# Mutating a minibinder against ribosomal protein uL11

The surface covered by this binder was a mostly helical patch near the C-terminus of large ribosomal subunit protein uL11 from Aeropyrum pernix, where small hydrophobic side chains lay among charged ones. All structures and binding effects described here came from computation, and none was measured.

Target sequence: MVKGSQVKPSTTELLLKAVSAKAPSGDPIHQKIGDLPFEKIVEIAIEKKPDLLAKTLKAAVKTILGSARSIGVTVDGKDPKEVTRQVDEGVYDAVLAKYEEKWEEAEG

Starting 85-residue minibinder: QSLKEAGKYFSPMVKYITKQIRGVFSKEERDRIYDFLNDWYKEVRPKARKEIYERAANEFLDVLLKTKDPDKAKEVLEDIKKELQ

Predicted starting complex, target first:
């Protein structure tokens, strides 16, 4: 049995660290705390795979985008709601394809 | 041209290419192929229509699989982009 004894960071903690913020926005609609590239969202989704219910990379990414929205983080300079819609429309499919193998290899 | 329409045609192109390159190219080569597709897509999506994505998929794959050289296949994408500009 080889289990890590460290507490795994939450999705919110990973997002906050990535934007160098101490706390979520108190008003996520009007007060943004930072911006992340879409690839960083994909990386976080893969890291969080064991803790997510998502069965596909695309679904996991949309979950992380939801968390980003709730704390006031934008993605590629856009509201995560718009990025989620673009993910569903295939706009990011080449980027997602690049990470698919890492997703499948990830524990969870 | 809306991003919704562009993405609608790009998604099948990516899926088709992915199926054809799996097991043929190394991880590093596949990553470069995806970068080429993404960069091309960003450049053409304001003007490109369905037929352009279908043409690009077919011509890119033809060169890619015949030459086994992603850089030569990239030239196909550049040529199509120039025709749109």
């Amino acid at each position: 049995m080889v289990k890590g004894s460290q507490v795994k960071p939450s999705t919110t903690e990973l997002l906050l660290k990535a934007v160098s913020a101490k706390a979520p926005s108190g008003d996520p609609i009007h007060q943004k705390i930072g911006d992340l590239p879409f690839e960083k969202i994909v990386e976080i989704a893969i890291e969080k795979k064991p803790d997510l219910l998502a069965k596909t990379l695309k679904a996991a990414v949309k979950t992380i985008l939801g968390s980003a929205r709730s704390i006031g983080v934008t993605v590629d300079g856009k509201d995560p709601k718009e990025v989620t819609r673009q993910v569903d429309e295939g706009v990011y499919d080449a980027v997602l394809a690049k990470y698919e193998e890492k997703w499948e290899e990830a524990e969870g | 041209q809306s991003l919704k329409e562009a993405g609608k045609y790009f998604s099948p192109m990516v899926k088709y290419i992915t199926k054809q390159i799996r097991g043929v190219f190394s991880k590093e080569e596949r990553d470069r192929i995806y970068d080429f597709l993404n960069d091309w897509y960003k450049e053409v999506r304001p003007k490109a229509r369905k037929e352009i994505y279908e043409r690009a998929a077919n011509e890119f794959l033809d060169v890619l699989l015949k030459t086994k050289d992603p850089d030569k296949a990239k030239e196909v994408l550049e040529d199509i982009k120039k025709e749109l500009q």

In the starting model, binder helix 1 placed Phe10 and Val14 against target Ala94, while helix 2 formed salt bridges to target Lys98 and Glu101. Each step mutated the parent, meaning the best binder so far.

## Step 1: p.Lys27Arg/p.Arg30Tyr/p.Asp31Gln

Predicted affinity decreased sharply with these helix 2 mutations. In the parent, Lys27 hydrogen-bonded to the backbone of target Lys98, Asp31 lay against that lysine, and Arg30 paired with target Glu101. The variant could not be placed reliably. Tyrosine cannot form arginine's salt bridge, a plausible cause, though no mutation was isolated.

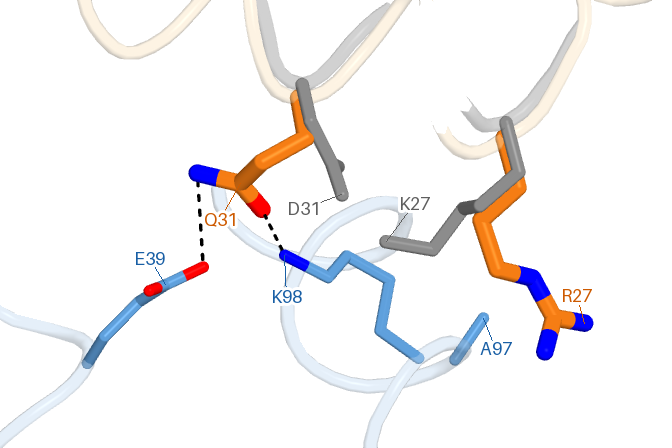
Mutations p.Asp31Gln/p.Lys27Arg near target Glu39, Ala97 and Lys98, with the parent overlaid on the new pose (old side chains gray, new orange, target blue). Here and below, any dashes link polar atoms that lie close in one sampled model; the description keeps to bonds found in a majority of the models.

## Step 2: p.Lys4Tyr

Computed binding went down slightly with tyrosine at this helix 1 position. Both side chains rested on target Glu89, and binder Ser11 gained contact with target Gly90, so the contacts did not explain the dip.

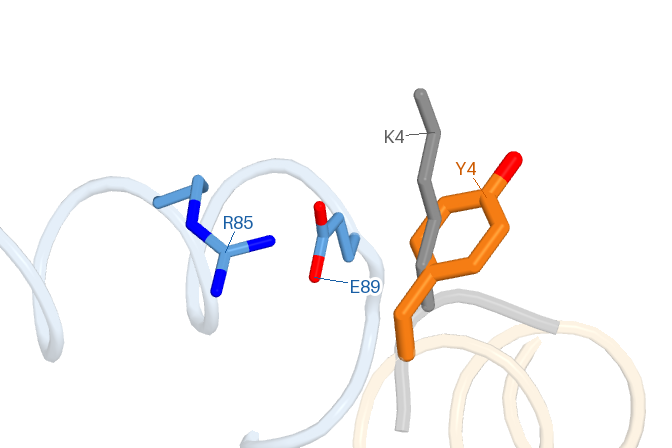
Mutation p.Lys4Tyr beside target Arg85 and Glu89.

## Step 3: p.Pro12Ser/p.Arg45Lys

This pair was expected to hurt binding. Position 12 in helix 1 had no lasting target contact either way, while position 45 in helix 2 went from grazing target Val91 to grazing Gln86. Binder Tyr34 and Asn38 gained contact with target Ala94, but Lys4 and Val14 lost target Glu89 and Asp93, respectively, suggesting a shift at helix 1's expense.

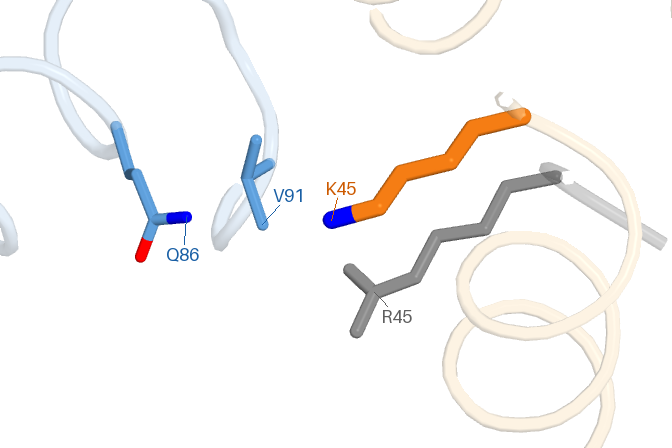
Mutation p.Arg45Lys with target Gln86 and Val91.

## Step 4: p.Asp31Asn/p.Tyr34Leu

Predicted affinity increased, and this helix 2 variant became the parent. Asn31 kept the contact with target Lys98. Leu34 covered target Ala97 and Lys98 as tyrosine had, and also reached Ala94. A compact aliphatic side chain may fit better over these alanines.

Elsewhere, binder Arg22 gained a salt bridge to target Glu101, and binder Phe10 moved from target Ala94 to Asp93. Binder Lys4 and Val14 lost their packing on target Glu89 and Ala94, respectively. This step alone could not apportion the credit.

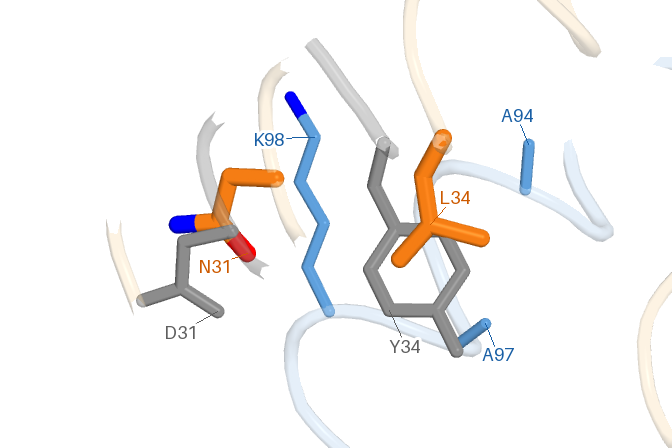
Mutations p.Tyr34Leu/p.Asp31Asn with target Ala94, Ala97 and Lys98.

## Step 5: p.Leu3His/p.Arg22His

With these histidines, computed binding went down steeply. Leu3 in helix 1 had leaned on target Glu89, whereas His3 found no stable partner. In the loop, His22 only brushed target Glu101, where arginine had made a salt bridge. Histidine is shorter than arginine, mostly neutral, and more polar than leucine, so either change may have contributed.

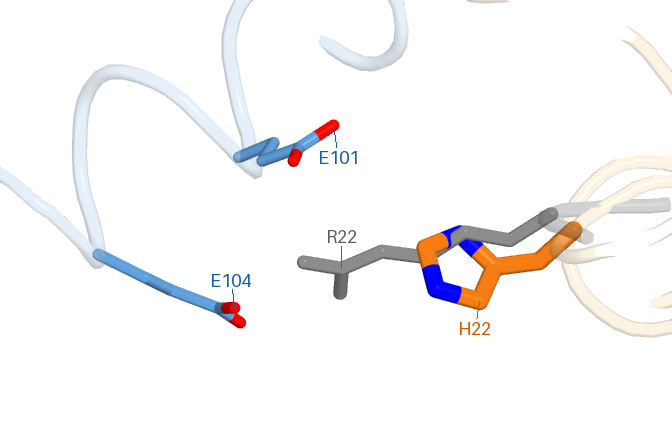
Mutation p.Arg22His with target Glu101 and Glu104.

## Step 6: p.Lys8Arg

Predicted affinity decreased after this helix 1 swap. Lys8 had no persistent target contact, and Arg8 merely skimmed target Glu89. Helix 1 regained some packing, but binder Asn38 left target Ala94, and binder Tyr41 lost its hydrogen bond to the target Glu89 backbone. The cost may therefore have been indirect.

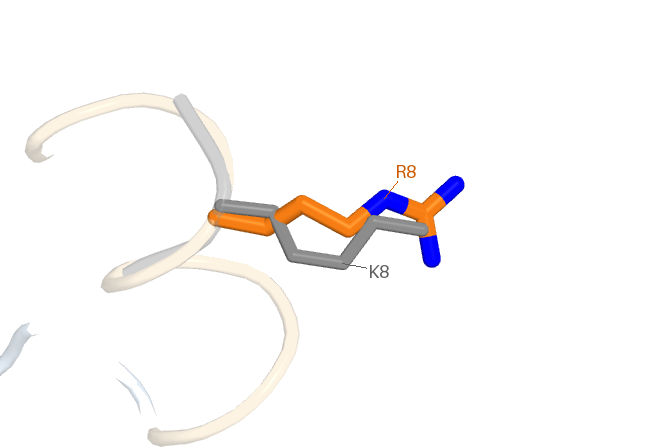
Mutation p.Lys8Arg, with the parent overlaid on the new pose and no target residue close enough to draw.

## Step 7: p.Lys4Leu/p.Lys19Glu/p.Lys82Glu

Replacing these lysines was expected to hurt binding. Leu4 settled against target Glu89, which lysine had only grazed. Positions 19 (helix 1) and 82 (helix 4) stayed off the interface, yet binder Arg22 lost its salt bridge to target Glu101. Making the binder more negative may have been unfavorable beside this acidic patch.

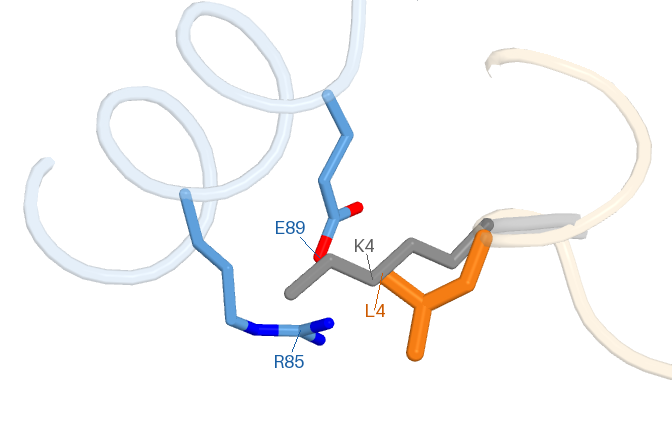
Mutation p.Lys4Leu near target Arg85 and Glu89, with the parent overlaid on the new pose.

## Step 8: p.Asn38His/p.Asp39Glu/p.Lys82Glu

Computed binding went up, and all three mutations were carried forward. In helix 2, Asn38 had touched target Ala94. His38 instead hydrogen-bonded to the backbone of target Val91 and packed against Tyr92 and Val95, its ring offering both a polar nitrogen and a flat face. Binder Phe10 and Val14 also regained target Ala94.

Binder positions 39 and 82 made no sustained target contact before or after. His38 was thus the likeliest contributor, although it was never tested alone.

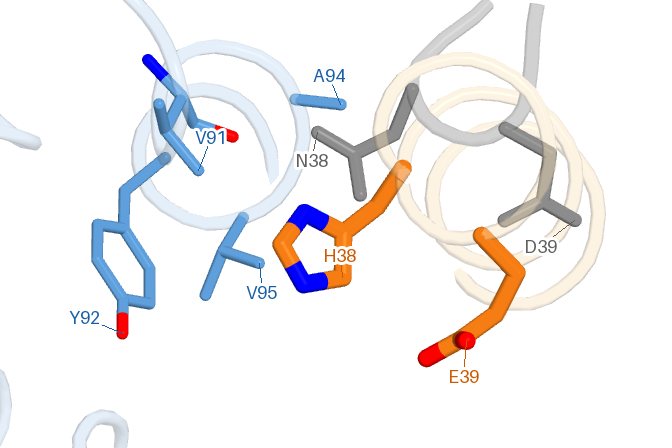
Mutations p.Asn38His/p.Asp39Glu with target Val91, Tyr92, Ala94 and Val95.

## Step 9: p.Val14Met

Methionine here in helix 1 caused a large decrease in predicted affinity. It contacted target Asp93 and Ala94, just as valine had. Although new contacts formed elsewhere, binder Phe10 lost target Ala94, Lys27 its bond to the target Lys98 backbone, and Arg30 its salt bridge to target Glu101. The longer side chain probably pushed the binder out of its close fit.

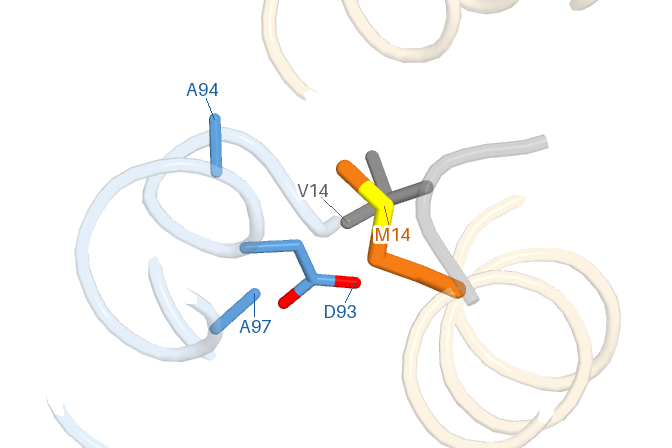
Mutation p.Val14Met with target Asp93, Ala94 and Ala97.

## Step 10: p.Lys4Leu/p.Leu34Tyr

Computed binding was essentially unchanged, so the parent stayed. Leu4 added target Asp88 to the existing Glu89 contact, while Tyr34 covered target Ala94, Ala97 and Lys98 as leucine had. Either both mutations were neutral or their effects cancelled.

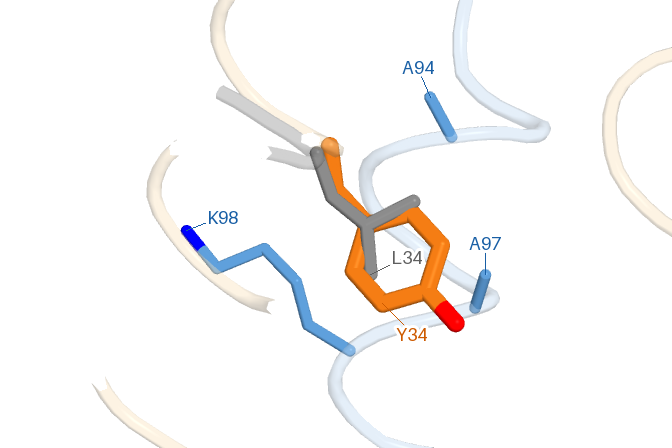
Mutation p.Leu34Tyr with target Ala94, Ala97 and Lys98.

## Step 11: p.Phe10His/p.Arg30Asn

This combination was expected to hurt binding severely. Phe10 had covered target Asp93 and Ala94, and Arg30 had paired with target Glu101. No dependable binding arrangement emerged for the variant. Weakening hydrophobic packing on one helix while removing a charge from the other may have been too much.

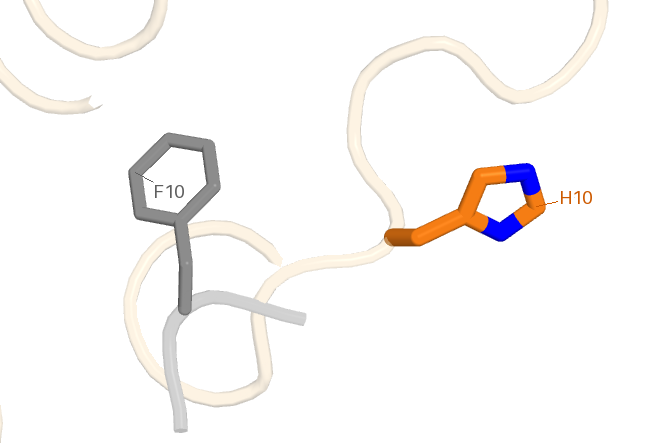
Mutation p.Phe10His, with the parent overlaid on the new pose and no target residue within drawing range.

## Step 12: p.Lys42Leu

Predicted affinity held about level, and this helix 2 mutation was not kept. Lysine and leucine alike made only glancing contact with target Val91. A new salt bridge from binder Lys27 to target Glu101 may have offset the one lost between binder Arg45 and target Glu89.

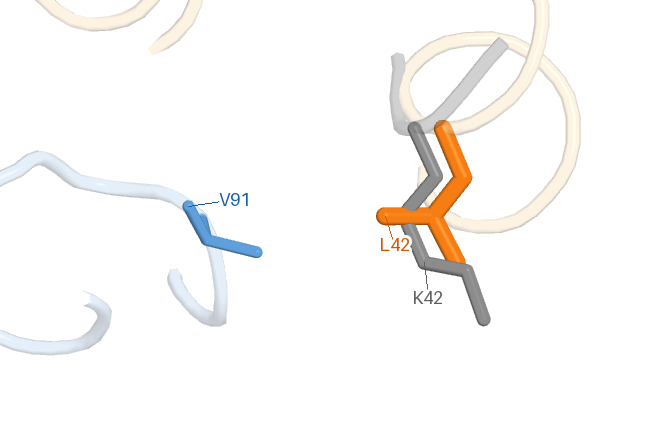
Mutation p.Lys42Leu beside target Val91.

## Step 13: p.Lys4Leu

With this mutation alone, computed binding went up, giving a new parent. Leu4 lay across target Asp88 and Glu89, where lysine had packed only against Glu89. Binder Leu3 also reached that glutamate, and binder Tyr41 recovered its hydrogen bond to the glutamate's backbone. Acidic residues have nonpolar carbons too, which leucine may have covered better than lysine or tyrosine.

This variant differed from that of step 10 only at position 34, implying that Tyr34 had cancelled the gain. It also suggested that the glutamates caused the decrease in step 7, although that parent was different.

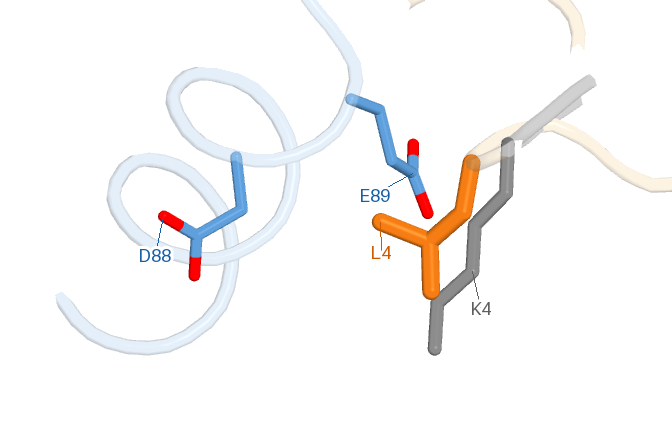
Mutation p.Lys4Leu with target Asp88 and Glu89.

## Step 14: p.Lys19Glu/p.Leu34Ile/p.His38Asn

Predicted affinity decreased greatly with this trio. Lys19 had been off the interface, but Leu34 and His38 had covered much of the target between Val91 and Lys98. The variant's placement was too uncertain to assign contacts. Isoleucine's different branching, the missing histidine ring or the charge reversal could each have mattered.

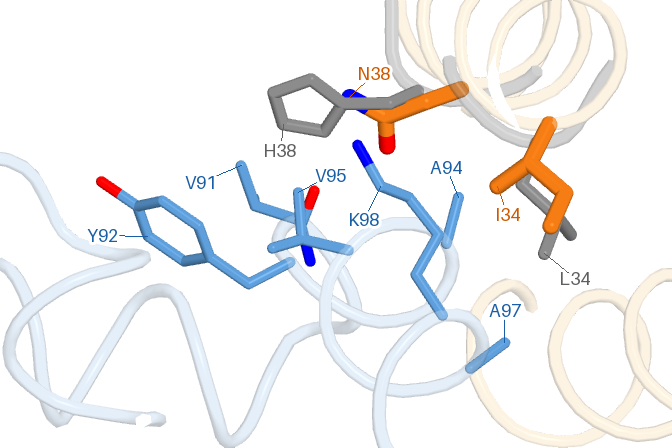
Mutations p.His38Asn/p.Leu34Ile with target Val91, Tyr92, Ala94, Val95, Ala97 and Lys98.

## Step 15: p.Leu4Tyr/p.Val14Glu/p.His38Met

Computed binding went far down with these mutations, and the model gave no trustworthy pose. Glutamate put a negative charge where Val14 had met target Asp93 and Ala94. Methionine could not reproduce histidine's hydrogen bond to target Val91, and tyrosine added bulk where Leu4 had met target Asp88 and Glu89. Their separate costs remained unknown.

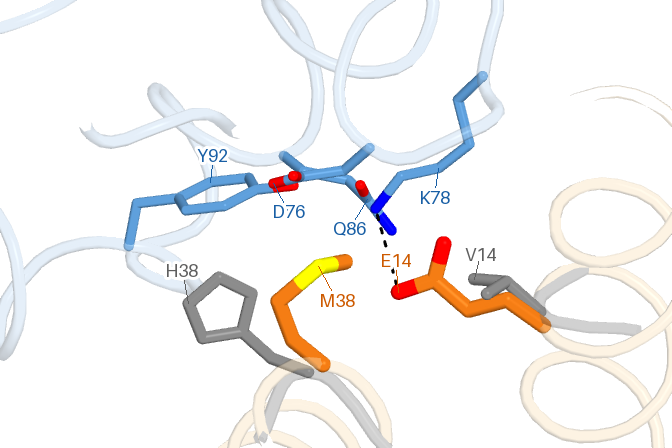
Mutations p.His38Met/p.Val14Glu near target Asp76, Lys78, Gln86 and Tyr92, with the parent overlaid on the new pose.

## What this target wants from a binder

The best design came from step 13 and carried p.Lys4Leu/p.Asp31Asn/p.Tyr34Leu/p.Asn38His/p.Asp39Glu/p.Lys82Glu. Its predicted affinity was far above that of the start, and its interface was modelled with confidence.

Final sequence: QSLLEAGKYFSPMVKYITKQIRGVFSKEERNRILDFLHEWYKEVRPKARKEIYERAANEFLDVLLKTKDPDKAKEVLEDIKEELQ

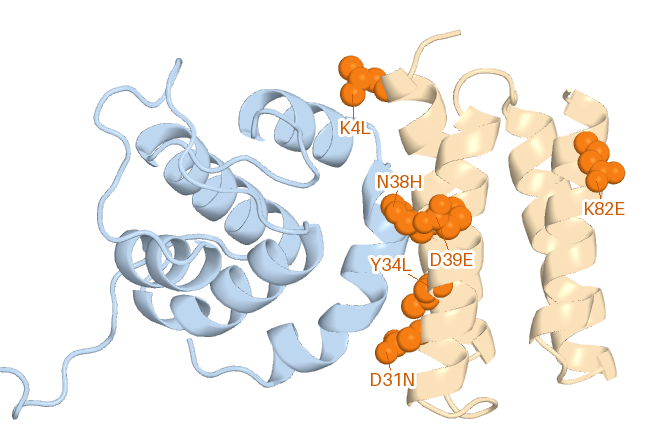
The final complex, with the target pale blue, the binder pale orange and side chains that differ from the start as orange spheres.

The predictions favored close hydrophobic packing around target Ala94, supplied by binder Phe10, a small Val14 and Leu34. Nearby, they favored binder Leu4 over target Asp88 and Glu89, and designs with hydrogen-bonding rings, His38 and Tyr41, at the backbone of target Val91 and Glu89. Complementary charges surrounded this center: binder Arg22 and Arg30 met target Glu101, binder Asp35 met target Lys98, and binder Arg45 met target Glu89.

The clearest things to avoid, by these predictions, were methionine at binder position 14 and tyrosine in place of Leu34. With less certainty, since the mutations came in groups, they also disfavored replacing Phe10 or His38, reversing the charge of Lys19, or removing either arginine facing target Glu101.